An exposed strand edge lying beside a helix sets a binder a mixed chemical problem: backbone groups that can accept or donate hydrogen bonds sit among nonpolar side chains and charges that are costly to strip of water. The target here, an N-acetyltransferase domain-containing protein from Actinomycetes, presents such a site to a nanobody. All structures and outcomes are computed rather than measured, with each swap judged by how a structure predictor scores the interface.

Target sequence: MGRYLNRPASSGEVNDAMGSDPNHDLVPPNGLFLLARVAGRPVGCVGLRLLVPDIAEIKRMYVRPEVRGLGLGADLLAAAEDAAHALGATRTRLDTRHDLVEARRLYASHGYVEIPPYSDNPYADHWFEKRLA

Starting nanobody: QVQLVESGGGLVQAGGSLRLSCAASGFTDNVWRMEWYRQAPGKEREGVAAIYNRGHGTRYADSVKGRFTISRDNAKNTVYLQMNSLKPEDTAVYYCNVAILYGGVELYYYWGQGTQVTVSA

In silico complex, binder last:
């Protein structure tokens, strides 16, 4: 996970840290990977992929600790939603671990509603969905 | 070459109003988000209000909802913060921040130098 933040995305970097979801289609045409930079330095990221034509999944959200509190999480989420819309999606979904309280708060405050599990990710405890405008 | 210049700060009595402006030179049509931050002496910088270029509307800190309004004027490449019903706790340096989304995949941030707002009792 941390290695994503220091360079352009690589398909192999997150394999073991993410467990049973090693296939990360976070590349065009049905996905993408976004970076946030401050003074040229990568400080946050988020990935996106289409699950089906009208539903996109947001994955790999991370913001470095030293830039937290500056709205980068909200920006990355909004940018991923823009990218999902550009790919034709009308809904975005995501999952998270129970111990990622800040992420769950971010999603709840940005219009995500908890839904039943839609995936078999053994590292996820909560699943969310938002209908894009 | 993006430069951000804040203006409109000053000294005002509690209950008063100020309108901050952030003018961008070199400002491009691909500005994705404009935001005001503030920092009081001895405190951490906090977000105040944000406005996105499409689809995401505006966002406000709870402490300013109903009192502050963010807006943008694309013809002037300027973002505004209308601050009404000001309180002494609103005293801070207010910073303009712009996020550019290049190619839909890279967010870059630019900061102004700040403008002082002082609210006297």
């Amino acid at each position: 996970m941390g290695r994503y933040l220091n360079r352009p995305a690589s398909s192999g970097e997150v394999n073991d840290a993410m467990g049973s979801d090693p296939n990360h289609d976070l590349v065009p045409p049905n996905g993408l990977f976004l970076l946030a930079r401050v003074a040229g330095r990568p400080v946050g990221c988020v990935g996106l992929r289409l699950l089906v034509p009208d539903i996109a999944e947001i994955k790999r959200m991370y913001v470095r600790p030293e830039v937290r509190g500056l709205g980068l999480g909200a920006d990355l989420l909004a940018a991923a939603e823009d990218a999902a819309h550009a790919l034709g999606a009308t809904r975005t979904r995501l999952d998270t671990r129970h111990d990622l309280v800040e992420a769950r708060r971010l999603y709840a405050s940005h219009g995500y509603v908890e839904i039943p599990p839609y995936s078999d990710n053994p590292y996820a405890d909560h699943w969310f969905e938002k209908r894009l405008a | 070459q993006v430069q951000l210049v804040e203006s409109g700060g000053g000294l005002v009595q509690a209950g008063g109003s100020l309108r901050l402006s952030c003018a961008a030179s070199g400002f491009t049509d691909n500005v994705w988000r404009m935001e005001w931050y503030r920092q009081a002496p001895g405190k951490e910088r906090e977000g105040v209000a944000a406005i996105y270029n499409r689809g995401h509307g505006t966002r406000y800190a709870d402490s300013v909802k109903g009192r502050f309004t963010i807006s943008r004027d694309n013809a002037k490449n300027t973002v505004y913060l209308q601050m009404n019903s000001l309180k002494p706790e609103d005293t801070a340096v207010y910073y303009c921040n712009v996020a550019i989304l290049y190619g839909g995949v890279e967010l870059y941030y630019y900061w102004g130098q700040g403008t002082q707002v002082t609210v006297s009792a």

Residues are numbered sequentially along each chain, not by an antibody scheme. In the starting model, the nanobody's CDR3 pairs with the backbone of target Leu35 and Arg37. Binder Trp32, Arg33, Tyr52 and His56 meet the target helix bearing Asp75 and Asp82. Each mutant is built on and compared with the incumbent, the best design so far.

The first mutant carries Y109I in CDR3, where the tyrosine rests against target Leu72 and Asp75 and hydrogen-bonds to the latter. It ranks higher and becomes the incumbent. Ile109 gives up Asp75, touches target Val38 and Leu72, and forms a backbone hydrogen bond with Arg37. A β-branched, nonpolar residue probably suits both the extended backbone and these aliphatic neighbours.

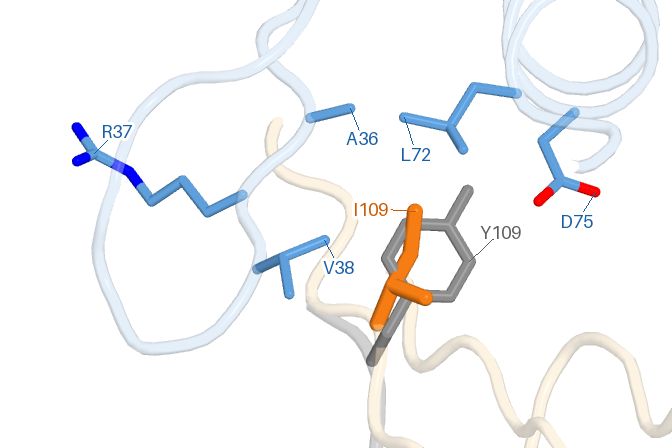
Y109I beside target Arg37, Val38, Leu72 and Asp75, with the old side chain gray, the new one orange and target residues blue. Only one of the repeated predictions is pictured each time, with dashes for its possible hydrogen bonds; the discussion ignores those that don't recur across predictions.

G104A and I109R come together, altering a CDR3 glycine that grazes target Leu34 and the isoleucine against Val38 and Leu72. The mutant ranks far lower. It has no reliably predicted pose; a charge among nonpolar groups is a plausible cause, but the swaps are not separated.

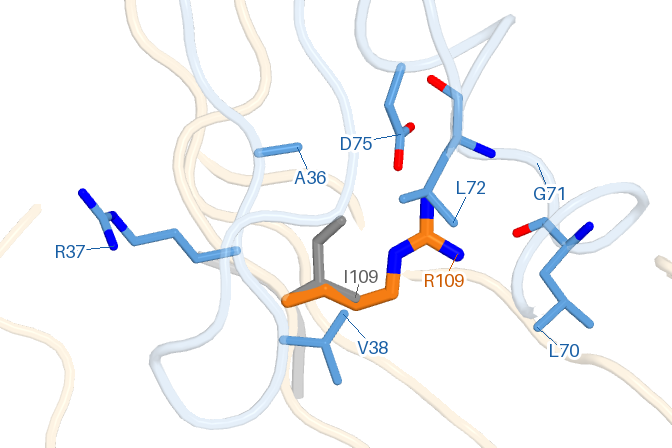
I109R laid onto the earlier design's pose, near target Val38, Leu72 and Asp75.

I109Q changes that same isoleucine alone. By the score it is far inferior, and the nanobody cannot be placed with confidence. Even an uncharged polar group seems ill suited to the patch formed by target Val38 and Leu72.

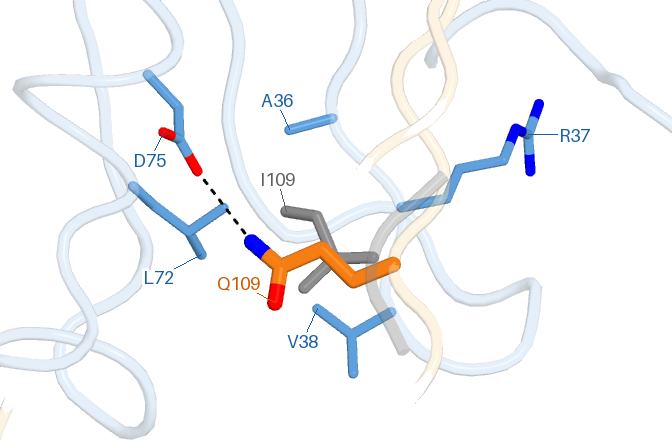
I109Q with target Arg37, Val38 and Leu72.

N53S alters a CDR2 residue with no lasting target contact, while V105T replaces a CDR3 valine that touches target Leu32 and pairs with the Leu35 backbone. This mutant is superior, and both swaps are carried forward. Thr105 keeps the valine's contacts and Ser53 gains none, so the contacts do not explain the improvement.

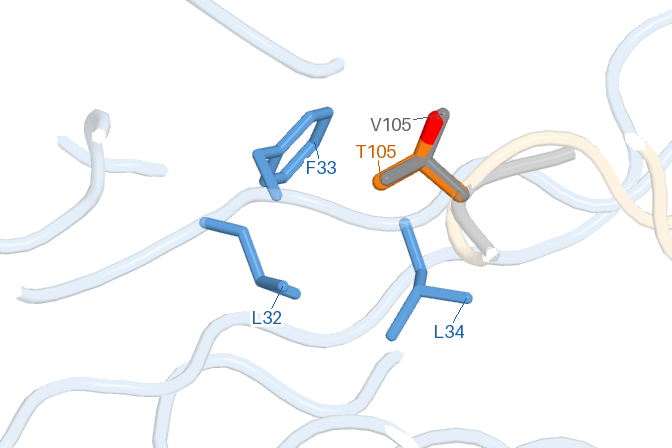
V105T with target Leu32, Phe33 and Leu34.

E106W and Y108Q change two CDR3 partners of target Arg37: a glutamate that forms a salt bridge with it and a tyrosine that lies against it. The pair ranks lower. Both new side chains touch Arg37, and Gln108 hydrogen-bonds to its backbone, but these contacts apparently fail to repay the lost charge pairing.

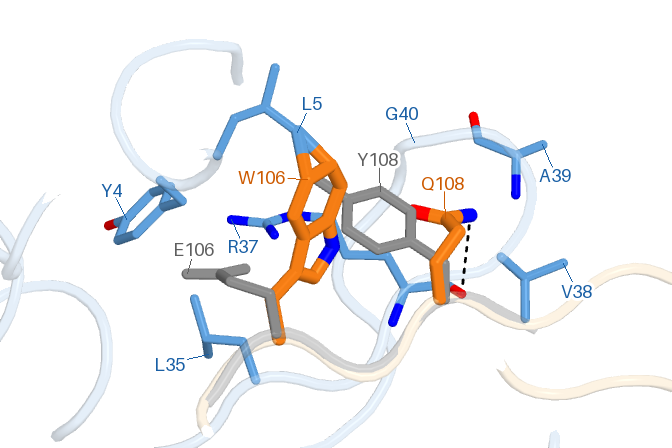
E106W and Y108Q with target Leu35, Arg37 and Val38.

Y108W puts a larger ring in place of the tyrosine on target Arg37. The ranking is about level, and the incumbent keeps Tyr108. Trp108 still covers Arg37 and also reaches target Gly40, suggesting that either aromatic face serves and the extra reach adds little.

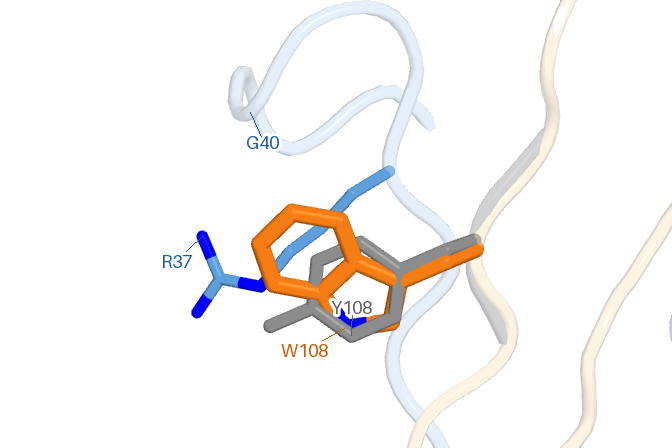
Y108W with target Arg37 and Gly40.

Another mutant combines G104Q and L107Q. The glycine lightly brushes target Leu34 and Ala83; the leucine, central to the paired CDR3 strand, contacts Ala36 and Asp75 while its backbone bonds to Leu35 and Arg37. The result is far inferior by the score, with no dependable pose. A polar amide may be unwelcome between strand and helix, though either swap could be responsible.

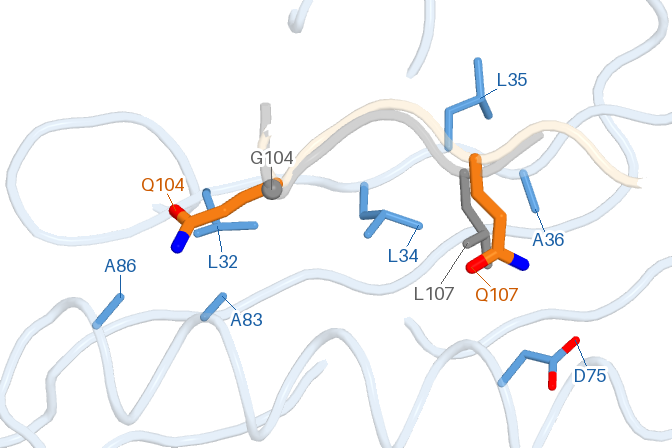
L107Q and G104Q with target Leu34, Ala36, Asp75 and Ala83.

A99Y enlarges a CDR3 alanine that just reaches target Asp75, and Y108R replaces the ring on target Arg37. Together they rank far lower. No trustworthy complex emerges, so crowding at position 99 and repulsion between the arginines remain conjectures.

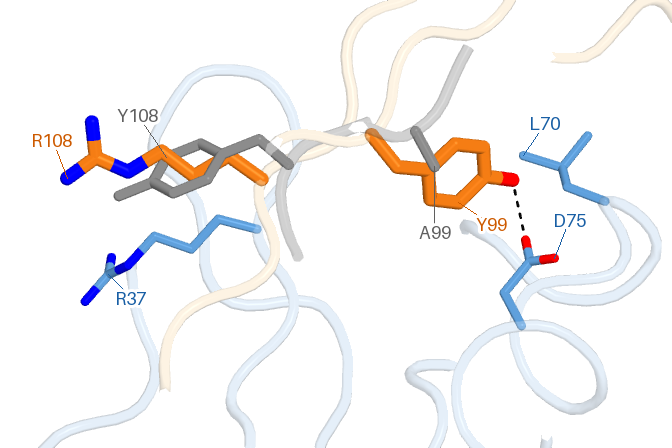
A99Y and Y108R with target Arg37, Leu70 and Asp75.

E106W is next made alone, replacing the glutamate paired with target Arg37. The score places it below the incumbent. Trp106 only skims target Leu35 and Arg37, which supports the inference that the salt bridge is worth more here than added bulk.

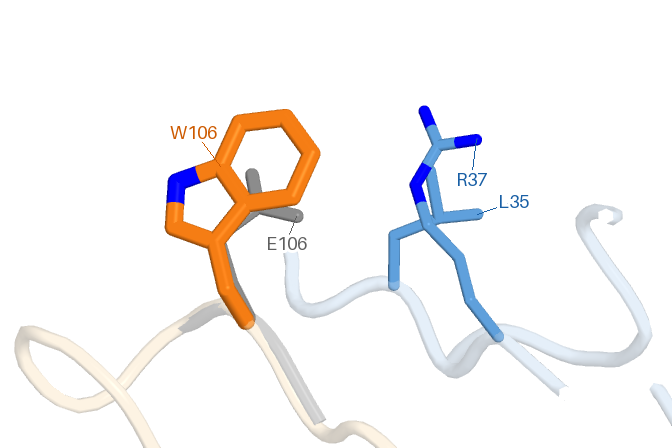
E106W with target Leu35 and Arg37.

L107R exchanges the leucine against target Ala36 and Asp75 for a long cation. This mutant ranks far lower and yields no convincing pose. Although Asp75 offers an opposite charge, the cost of partly burying a guanidinium group probably outweighs any attraction.

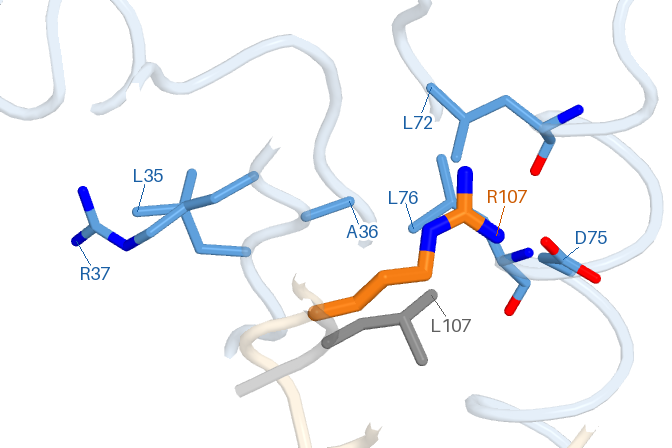
L107R laid onto the earlier design's pose, near target Ala36, Asp75 and Leu76.

Y52L removes a CDR2 tyrosine that hydrogen-bonds to target Asp75 and leans on Ala78, while L101M replaces a CDR3 leucine in faint contact with Leu34 and Ala79. The combination proves far inferior. Met101 settles against Leu34 and binder Trp32 against Asp82, but Leu52 has no steady partner, and binder His56 loses its bond to the Ala78 backbone and its packing against Asp82. A loosened CDR2 hold on the helix is a likely explanation, although neither swap is tested alone.

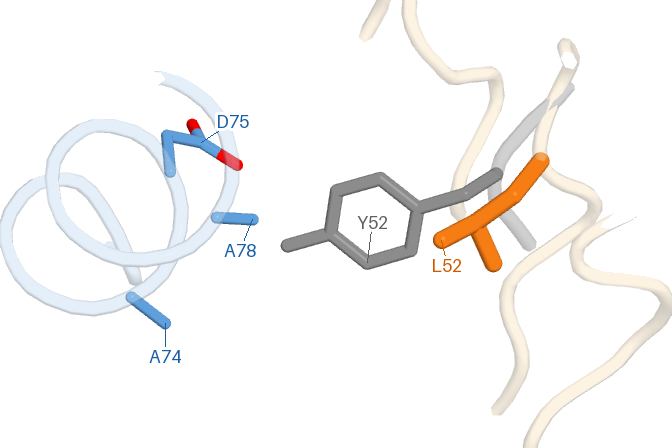
Y52L with target Ala74, Asp75 and Ala78.

L107W puts an indole where leucine meets target Ala36 and Asp75. It falls far below the incumbent, and its placement is uncertain. Nonpolar character alone seems insufficient, perhaps because the space is too narrow for a broad, rigid ring.

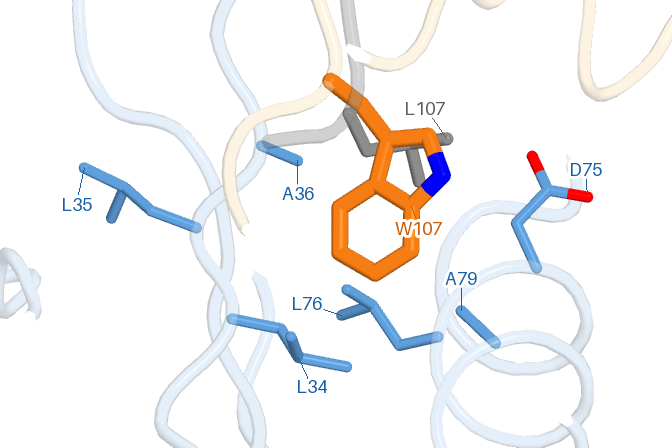
L107W with target Leu34, Ala36, Asp75 and Leu76.

D29G changes a CDR1 residue without a steady target contact, and G104F adds a ring to the glycine that skirts target Leu34 and Ala83. The mutant ranks higher and takes over as incumbent. Phe104 lies across target Asp82, Ala83 and Ala86, and binder Leu101 closes on Ala79, while Thr105 lets go of target Leu32 and Leu107 of Asp75. The small alanines probably leave a shelf for the ring, though a contribution from Gly29 cannot be excluded.

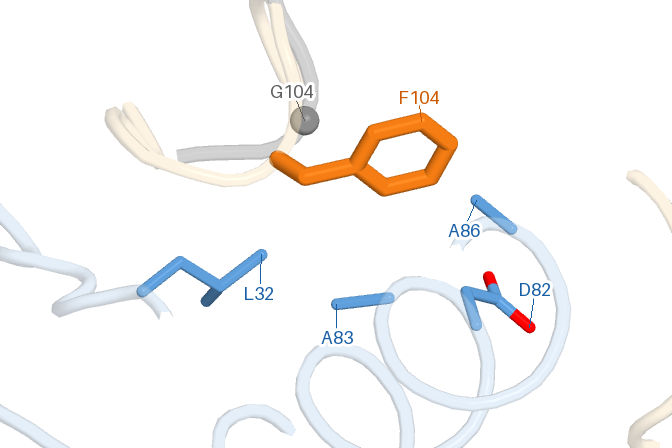
G104F with target Leu32, Asp82, Ala83 and Ala86.

I51V trims a CDR2 residue that has no regular target partner, and Y108S takes away the ring on target Arg37. By the score this mutant is inferior. Ser108 hardly reaches Arg37, although binder Glu106 now lies against that arginine and Phe104 picks up target Leu32. Lost aromatic cover may be the cause, but Val51 could also disturb the nanobody's own packing.

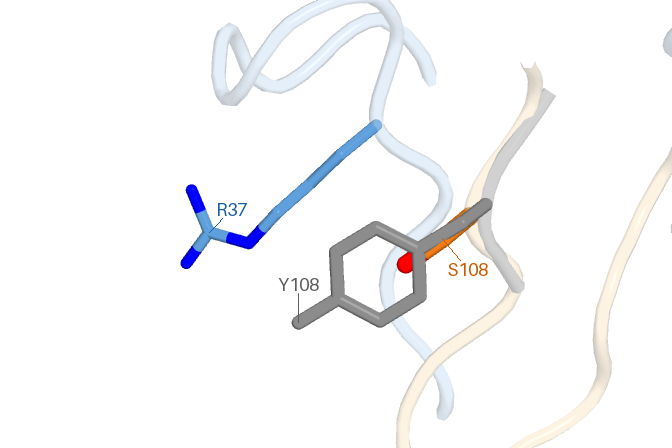
Y108S with target Arg37.

L107Y and I109L change the strand residues resting on target Ala36 and Val38, respectively. The pair ranks far lower. Yet backbone pairing persists, Leu109 still meets Val38, and Tyr107 touches target Leu34, Ala36, Leu72 and Asp75, with a hydrogen bond to the last. These contacts do not account for the drop, and they show that touching more of the target need not improve a design.

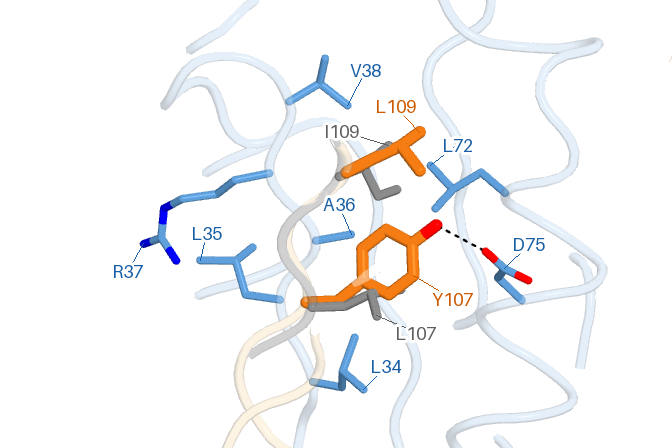
L107Y and I109L with target Leu34, Ala36, Val38, Leu72 and Asp75.

A49F enlarges a framework residue with no stable target contact, while I109A shortens the side chain on target Val38. This mutant is far inferior to the incumbent. Ala109 retains the backbone bond to Arg37 but loses Val38, and binder His56 leaves target Glu81. The missing nonpolar contact may matter, as may strain from fitting phenylalanine into the framework.

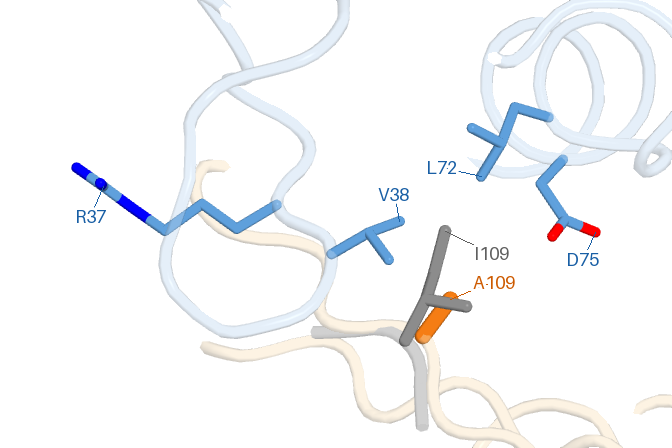
I109A with target Arg37, Val38 and Leu72.

L107Y is also made singly, replacing the leucine on target Ala36. It ranks far lower, with no well-defined pose. Tyrosine is thus enough to cause a large fall without I109L, consistent with a space that suits leucine better than an aromatic ring.

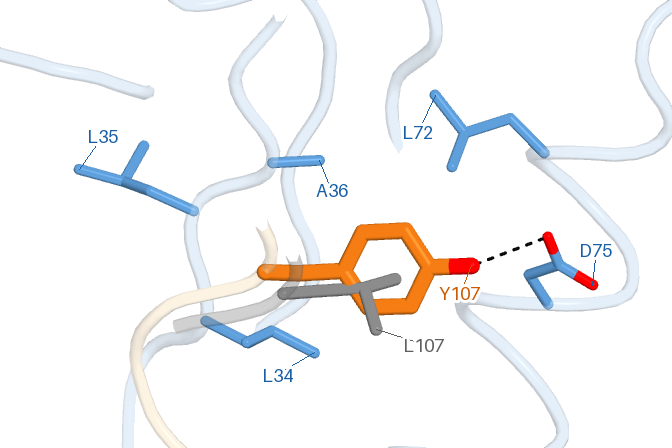
L107Y with target Leu34, Ala36, Leu72 and Asp75.

The best design overall carries D29G, N53S, G104F, V105T and Y109I. It ranks far higher than the starting nanobody, and its interface is predicted with confidence.

Final nanobody: QVQLVESGGGLVQAGGSLRLSCAASGFTGNVWRMEWYRQAPGKEREGVAAIYSRGHGTRYADSVKGRFTISRDNAKNTVYLQMNSLKPEDTAVYYCNVAILYGFTELYIYWGQGTQVTVSA

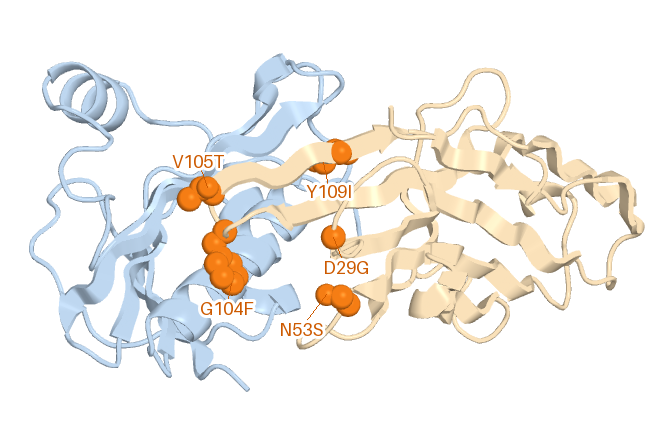
The whole final complex, with the target pale blue, the binder pale orange and side chains that differ from the start as orange spheres.

The predictions favor a binder whose CDR3 positions 105, 107 and 109 pair with the backbone of target Leu35 and Arg37. Along that strand they prefer leucine at 107 against target Ala36 and isoleucine at 109 against Val38, with tyrosine or tryptophan at 108 over Arg37. Glutamate outranks tryptophan at 106, although its salt bridge is not a steady feature of the final model. On the target helix, the favored design lays Phe104 over Ala83 and Ala86, rests Leu101 on Ala79, and answers Asp75 and Asp82 with the polar groups of Arg33, Tyr52, Trp32 and His56; its framework Tyr37 holds target Leu70.

For predicted binding, the clearest things to avoid are arginine or a large aromatic ring at binder position 107 and glutamine at 109. Removing the ring at 52 or 108 and shrinking 109 also look unfavorable, though that evidence comes only from paired swaps.